Reading a Nanobody Interface on a Cold-Shock Domain, One Change at a Time

The surface this binder covers is a patch of aromatic side chains edged with positive charge. It belongs to a CSD (cold-shock) domain-containing protein, and domains of this family are well known for binding single-stranded nucleic acids. The binder is a nanobody, a single antibody domain that reaches its target mainly through three loops, CDR1, CDR2 and CDR3.

Target sequence: MPTGTVKWFNTTKGYGFIAPEGGGSDVFVHISAVERSGLTGLADDQKVSFELAEGRDGRQMASDLKLL

Starting nanobody sequence: QVQLQESGGGLVQAGGSLRLSCATSTHLFDILAMAWFRQAPGKEREFVAVLEVWLDTTDYANSVKNRFTISRDNAKNTVYLQMNSLKPEDTAVYYCAAELKPGDTPPPEDYDNWGQGTQVTVSS

Modelled complex:
Amino acid sequence: MPTGTVKWFNTTKGYGFIAPEGGGSDVFVHISAVERSGLTGLADDQKVSFELAEGRDGRQMASDLKLL
Amino acid sequence: QVQLQESGGGLVQAGGSLRLSCATSTHLFDILAMAWFRQAPGKEREFVAVLEVWLDTTDYANSVKNRFTISRDNAKNTVYLQMNSLKPEDTAVYYCAAELKPGDTPPPEDYDNWGQGTQVTVSS
């Protein structure tokens, strides 16, 4: 189960990024995935677990978020 | 710090077409938004088009809607502005601009990286 720490999330922009535990590239998260996870937003520095999902253009993004 | 280089400007007759390119020194997914602005002599810089990179959405100024198209090639880290049905009033220096992903020192809100500009001249 991938985990990470929210770098930032902006409800006005409608997206943000998670810094994955152990390093690597930041993981994109769309507000729709946050809402489908039962959340209204993500706070900076919030620890989360998530799944990786593949977008239409092949890029990976976070889904199924849970606050840790 | 990202470098932006515009190309593709030039002289074109009214009704013609031109495609501008904006090559970046970084991967497009290091960028939040890429935009085109233009500035004619003695006028303020005006917005032309924007591509929201991670949302994959576009928007345009009303004066260019349905004539200009912003697009990208992720493999080449390049954003394009296809300009069709050009008019003399489209004559300007065209600039590409980028809003970067936040790093250790967050960039200012608006666009914080600009190209040097490329001249587009539309003759009648």

Residues are numbered sequentially along each chain as shown, not by an antibody scheme. On the target, W8, N10, Y15, F17, F28, H30, R56 and R59 lie in strands, while K13 and D57 lie in loops. In the starting nanobody, F29 and L32 come from CDR1: F29 rests on the target's R59, and L32 on its W8 and Y15. From CDR2, W54 covers the target's F17, F28 and R59, and its backbone hydrogen-bonds to R59; L55 sits against Y15. From CDR3, E99 forms a salt bridge with the target's K13, and K101 lies along F17.

Nobody has measured binding here: the structures and the outcomes alike are calculated by a structure prediction model. Each candidate below is compared with the reference, meaning the best design so far.

1. The first candidate makes one change in CDR2, L55F, swapping a branched greasy side chain for a larger aromatic one. Does the extra ring help on an aromatic surface? Prediction: the candidate ranks worse than the reference, which stays as it was. L55 rests on the target's Y15, whereas the model can't place F55 with any confidence. One inference is that the bulkier ring doesn't fit comfortably where leucine does.

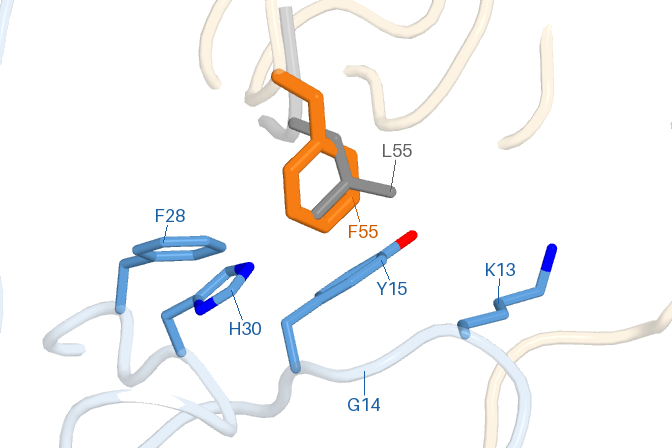
Close-up of L55F, with the old side chain in gray, the new one in orange and the target's K13, G14, Y15, F28 and H30 in blue. Throughout, dashed lines are the polar contacts of just the one model drawn; the description keeps to bonds found in a majority of the models.

2. Now take two changes together, W54Y/K101T. One trades a large aromatic residue in CDR2 for a smaller one; the other replaces a long, charged side chain in CDR3 with a short, neutral one. Where does the candidate land? Prediction: it is about as likely to bind as the reference, by the model, so neither change is carried forward. The binding pose shifts. Y54 still covers the target's F17 and F28 and adds Y15, but the contacts W54 made with R59, including the backbone hydrogen bond, are gone. T101 has no lasting contact, where K101 lay along F17. Elsewhere, the binder's L32 reaches K13, E52 forms a salt bridge with K13, and P102 meets N10. Perhaps these gains offset the losses; the pair doesn't show what either change does alone.

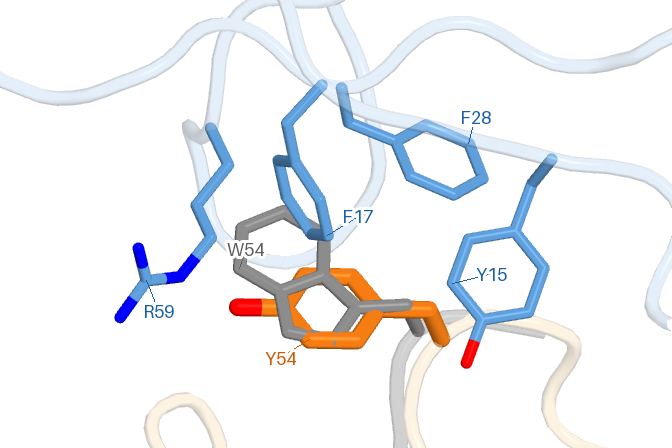
Close-up of W54Y beside the target's Y15, F17, F28 and R59.

3. The next candidate is L32N/V53T, which makes a CDR1 position and a CDR2 position more polar. Would that suit this surface better or worse? Prediction: it is a poorer predicted binder, and the reference is kept. L32 sits on the target's W8 and Y15, while V53 only grazes R59. Neither N32 nor T53 gets a trustworthy placement. Since L32 has the larger contact, a polar amide facing aromatic rings is a plausible cause, but the two changes were never separated.

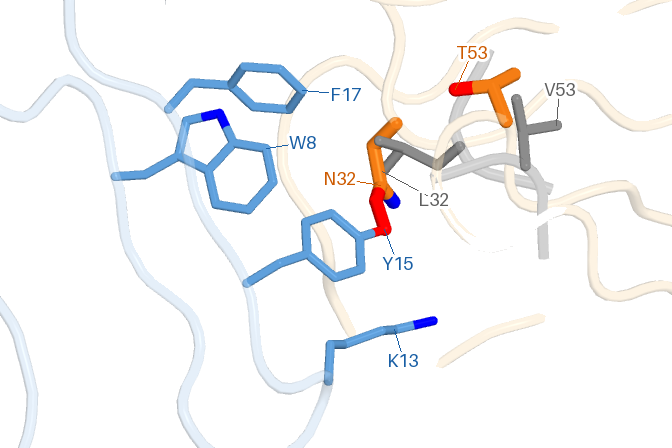
Close-up of L32N and V53T, with the target's W8, K13, Y15 and F17.

4. Consider L55D/P102F: a negative charge replaces leucine in CDR2, and an aromatic ring replaces proline in CDR3. Is the combination an improvement? Prediction: the candidate is expected to reduce affinity, and the reference is unchanged. L55 had its contact with the target's Y15, and P102 only a light touch on K7 and W8. The model is unsure where both new side chains go. Swapping a greasy side chain for a charged one beside an aromatic residue may be costly, though P102F could also contribute.

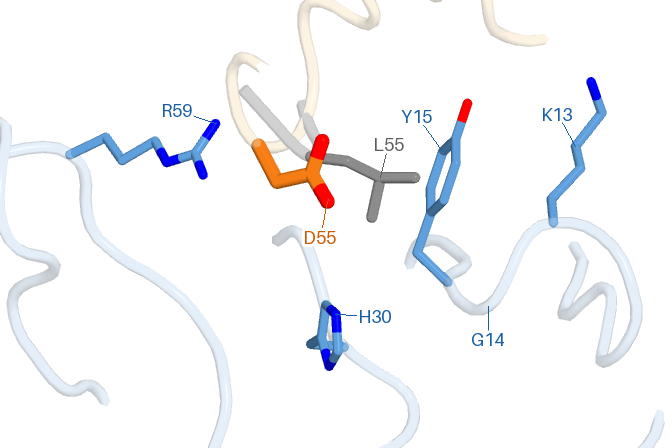
Close-up of L55D, laid onto the earlier design's pose, with the target's K13, G14, Y15, H30 and R59.

5. What if position 55 has no side chain at all? L55G tests this with a single change in CDR2. Prediction: this candidate, too, is less likely to bind than the reference, by the model, and is set aside. Leucine's contact with the target's Y15 has no dependable replacement, and the local pose is uncertain. Glycine has nothing to lay against that ring, which is a reasonable inference for the drop.

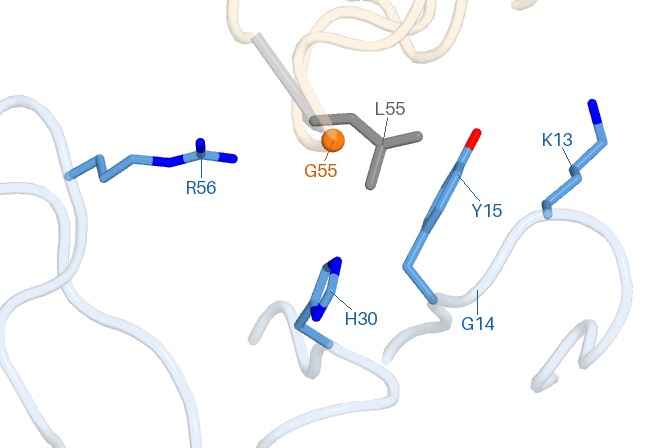
Close-up of L55G, with the target's K13, G14, Y15, H30 and R56.

6. Back in CDR1, L32Q changes one residue, giving a side chain that is longer than leucine and polar. Can it take leucine's place? Prediction: the candidate ranks worse, and L32 stays in the reference. Leucine packs against the target's W8 and Y15; the model finds no reliable position for Q32. With only one change made, the loss belongs to this position. The likely reason is polarity, because an amide gains little from a greasy, aromatic setting.

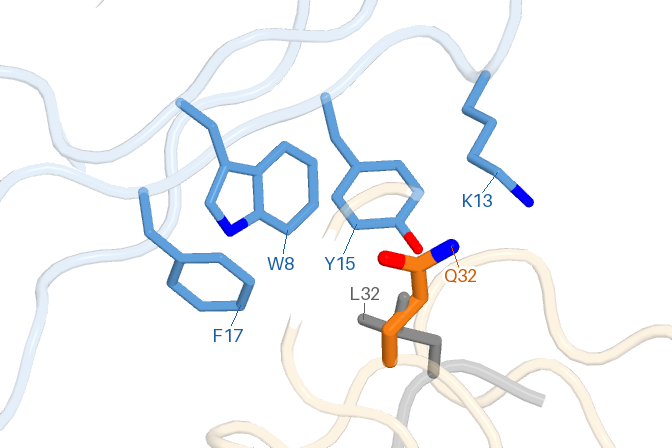
Close-up of L32Q, with the target's W8, K13, Y15 and F17.

7. D56Y acts next door to L55 in CDR2, replacing a small, negatively charged residue with a large aromatic one that also carries a hydroxyl. What does that do at the edge of the patch? Prediction: the candidate is far more likely to bind, by the model, and becomes the new reference, so Y56 is carried forward. D56 had no lasting contact with the target. Y56 lies against the target's R56 and hydrogen-bonds to its D57. Tyrosine plausibly suits this spot because it offers both a broad ring and a polar group.

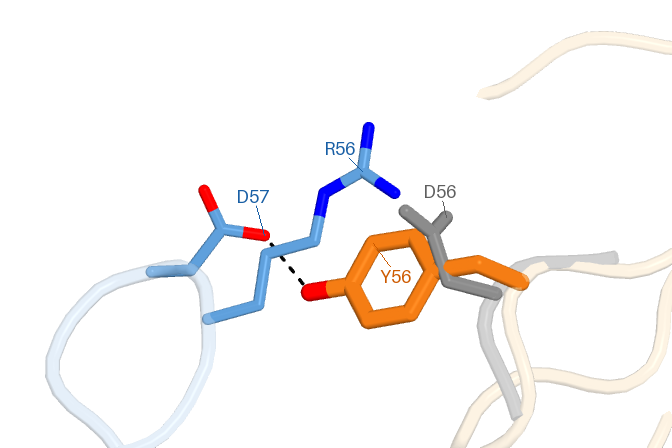
Close-up of D56Y beside the target's R56 and D57.

8. With Y56 in place, L32Y puts a tyrosine in CDR1 as well. Does the same residue type serve equally at this position? Prediction: it ranks far worse, and the reference keeps L32. Yet the contacts look respectable: L32 covers the target's W8 and Y15, while Y32 covers W8 and F17 and adds a hydrogen bond to W8. Only the contact with Y15 is missing. That alone hardly explains so large a drop, and the contacts offer no clear reason.

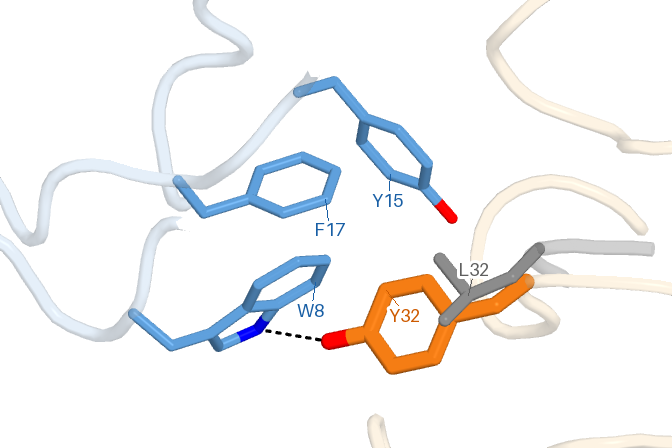
Close-up of L32Y, with the target's W8, Y15 and F17.

9. P102L makes one change in CDR3, from a rigid proline to a flexible leucine. Does the binder notice? Prediction: the candidate is expected to leave affinity about where it was, and the reference stays. In the reference, P102 packs against the target's W8; L102 holds no steady contact. In exchange, the binder's L32 also reaches F17, and K101 forms a salt bridge with D26. These may balance the lost contact, which would make position 102 fairly tolerant of this swap.

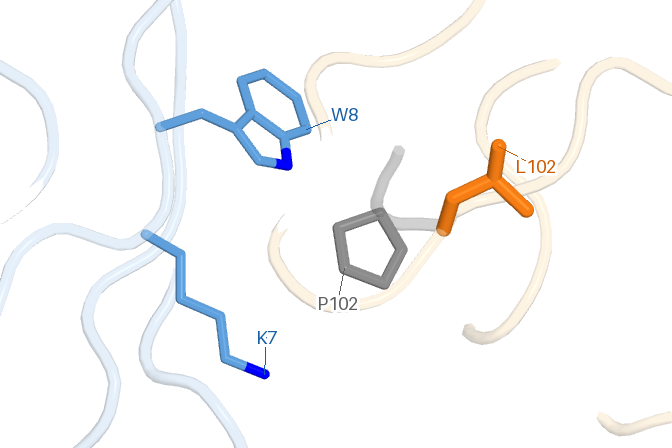
Close-up of P102L, with the target's K7 and W8.

10. F29S/Y56R shrinks an aromatic residue in CDR1 and puts a positive charge at position 56 in CDR2. How does this pair compare? Prediction: it is a much poorer predicted binder, and neither change is kept. F29 rests on the target's D57 and R59, but S29 has no lasting contact. The binder's new R56 does form a salt bridge with the target's D57 and packs on R59, where Y56 had covered the target's own R56 and hydrogen-bonded to D57. It also sets like charge close to R59, a possible penalty. How much of the drop comes from each change is unresolved.

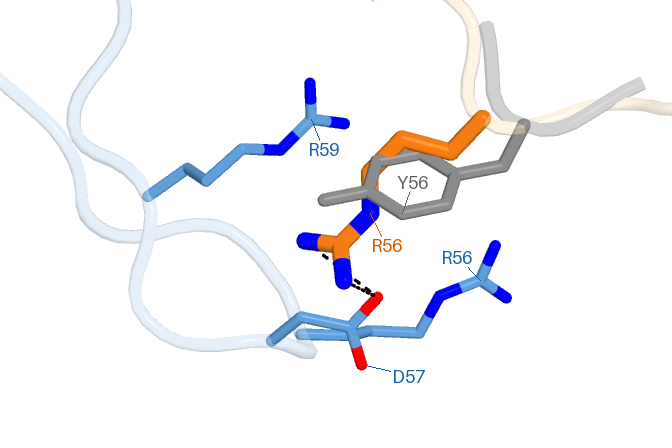
Close-up of Y56R, with the target's R56, D57 and R59.

11. F29L changes that CDR1 position alone, keeping a greasy side chain but dropping the ring. Is greasiness enough? Prediction: the candidate ranks worse, and F29 remains in the reference. The phenylalanine's contacts with the target's D57 and R59 are lost, and L29 finds no steady partner. The binder's L32 gains a contact with K13, which evidently doesn't make up the difference in the model. The flat ring may simply cover this spot better than leucine does.

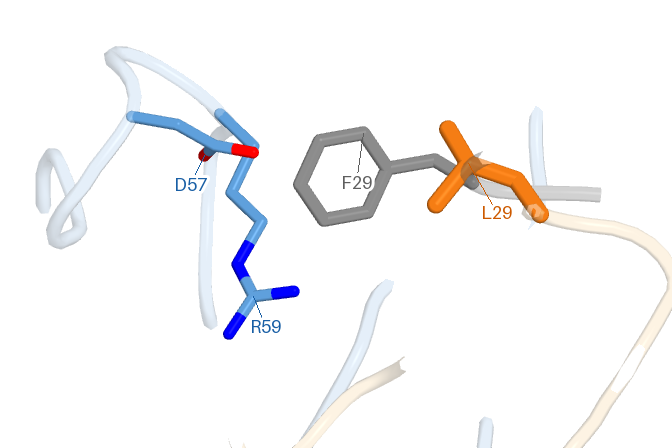
Close-up of F29L, with the target's D57 and R59.

12. F29Y/L32W keeps an aromatic residue at one CDR1 position and introduces a very large one at the other. Does more aromatic surface pay? Prediction: the pair is expected to reduce affinity greatly, so the reference stands. F29 had rested on the target's D57 and R59, and L32 on W8 and Y15; neither replacement can be placed with confidence. Tryptophan's bulk at position 32 is one possible cause, but F29Y was not tried alone.

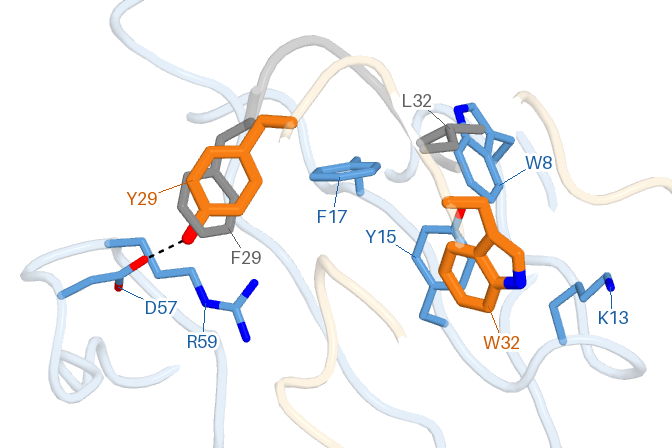
Close-up of L32W and F29Y, with the target's W8, K13, Y15, F17, D57 and R59.

13. F29L/L55F joins two changes already seen singly, one in CDR1 and one in CDR2. What happens when they meet in the current reference? Prediction: the candidate is far less likely to bind, by the model, and is not adopted. F29's contacts with the target's D57 and R59 and L55's contact with Y15 both give way to uncertain placements. Each change had ranked worse by itself, L55F in the starting design, so a poor result together is consistent, though their shares can't be divided.

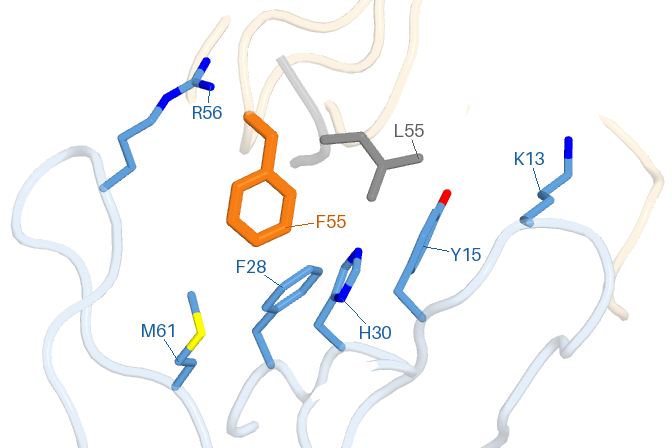
Close-up of L55F, made together with F29L, with the target's K13, Y15, F28, H30, R56 and M61.

14. F29V/L55F is a close relative, with the shorter valine at position 29. Does the smaller side chain alter the picture? Prediction: it ranks far worse than the reference, which is retained. Once more the model can't settle either new side chain, where F29 had met the target's D57 and R59 and L55 its Y15. Valine is smaller than phenylalanine and has no ring, so it may cover less, but this pair can't isolate its effect.

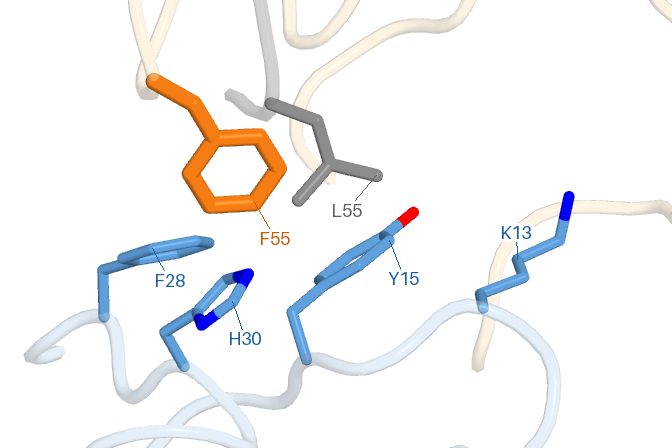
Close-up of L55F, made together with F29V, with the target's K13, Y15, F28 and H30.

15. L55F now appears alone in the reference that carries Y56. How does it fare without a partner? Prediction: it is a far poorer predicted binder, and L55 stays. As before, leucine's contact with the target's Y15 is replaced by a ring of uncertain position. A poor fit for the added bulk remains a fair inference. This single change is enough for a large drop, so the two preceding pairs say little about position 29.

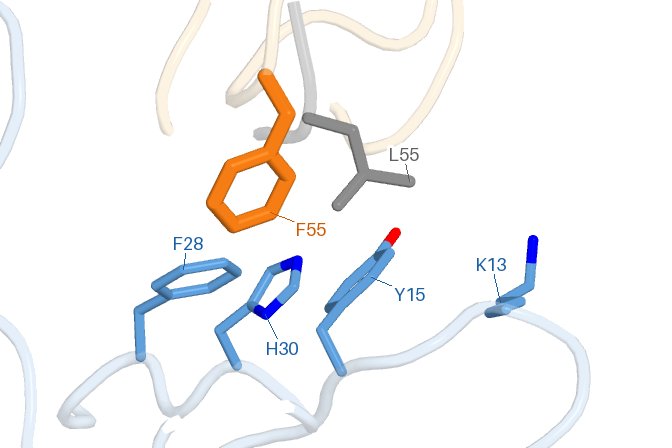
Close-up of L55F, laid onto the earlier design's pose, with the target's K13, Y15, F28 and H30.

16. M34I/P107A alters one residue in CDR1 and one in CDR3, neither of which has a steady contact with the target. Can changes away from the contact surface matter? Prediction: the candidate ranks better and becomes the reference, with both changes carried forward. I34 and A107 still make no lasting contact. The one gain is that the binder's Y56 now packs on the target's D57 as well. Some indirect effect on the loops is possible, but the contacts don't establish it, and credit can't be assigned to either change.

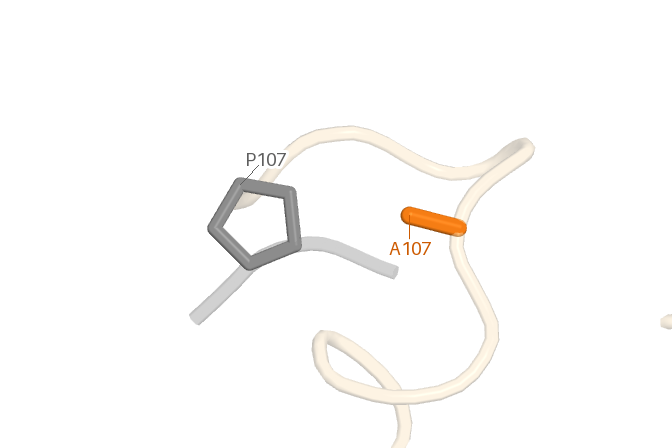
Close-up of P107A, with the old binder laid onto the new pose; no target residue is close enough to be drawn.

The best design overall therefore carries D56Y, M34I and P107A, and is predicted to be a far better binder than the starting nanobody. The model is confident in its interface.

Final nanobody sequence: QVQLQESGGGLVQAGGSLRLSCATSTHLFDILAIAWFRQAPGKEREFVAVLEVWLYTTDYANSVKNRFTISRDNAKNTVYLQMNSLKPEDTAVYYCAAELKPGDTPAPEDYDNWGQGTQVTVSS

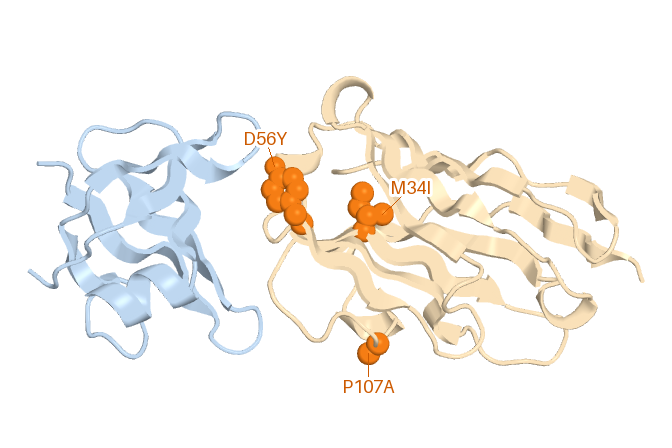
The whole final complex, with the target in pale blue, the binder in pale orange, and the side chains changed from the start (D56Y, M34I and P107A) as orange spheres.

What does this target want from a binder? The predictions favor a compact greasy residue at the center and aromatic residues around it. At position 32, leucine against the target's W8 and Y15 outranks every alternative tried. Glutamine and tyrosine fall short alone, asparagine and tryptophan in pairs. Tyrosine is the caution here, because good-looking contacts did not bring a good ranking.

Position 55 also favors leucine, against Y15. Phenylalanine and glycine both rank worse alone, as does aspartate alongside another change, so extra bulk, a missing side chain and probably charge are best avoided.

Position 56 favors tyrosine, which meets the target's R56 and D57. Aspartate there is much weaker in the model, and arginine did badly, though only alongside F29S. Position 29 favors phenylalanine near R59: leucine is worse alone, while serine, valine and tyrosine were tried only in company.

Other positions are less settled. W54 covers Y15, F17, F28 and R59 in the final design, but tyrosine held its rank when paired with K101T. P102 meets W8 and N10, yet leucine does about as well. E52 and E99 both form salt bridges with K13, so negative charge looks sensible there, although neither was varied. Finally, M34I/P107A suggests that residues without target contacts deserve attention too, even when the reason stays unclear.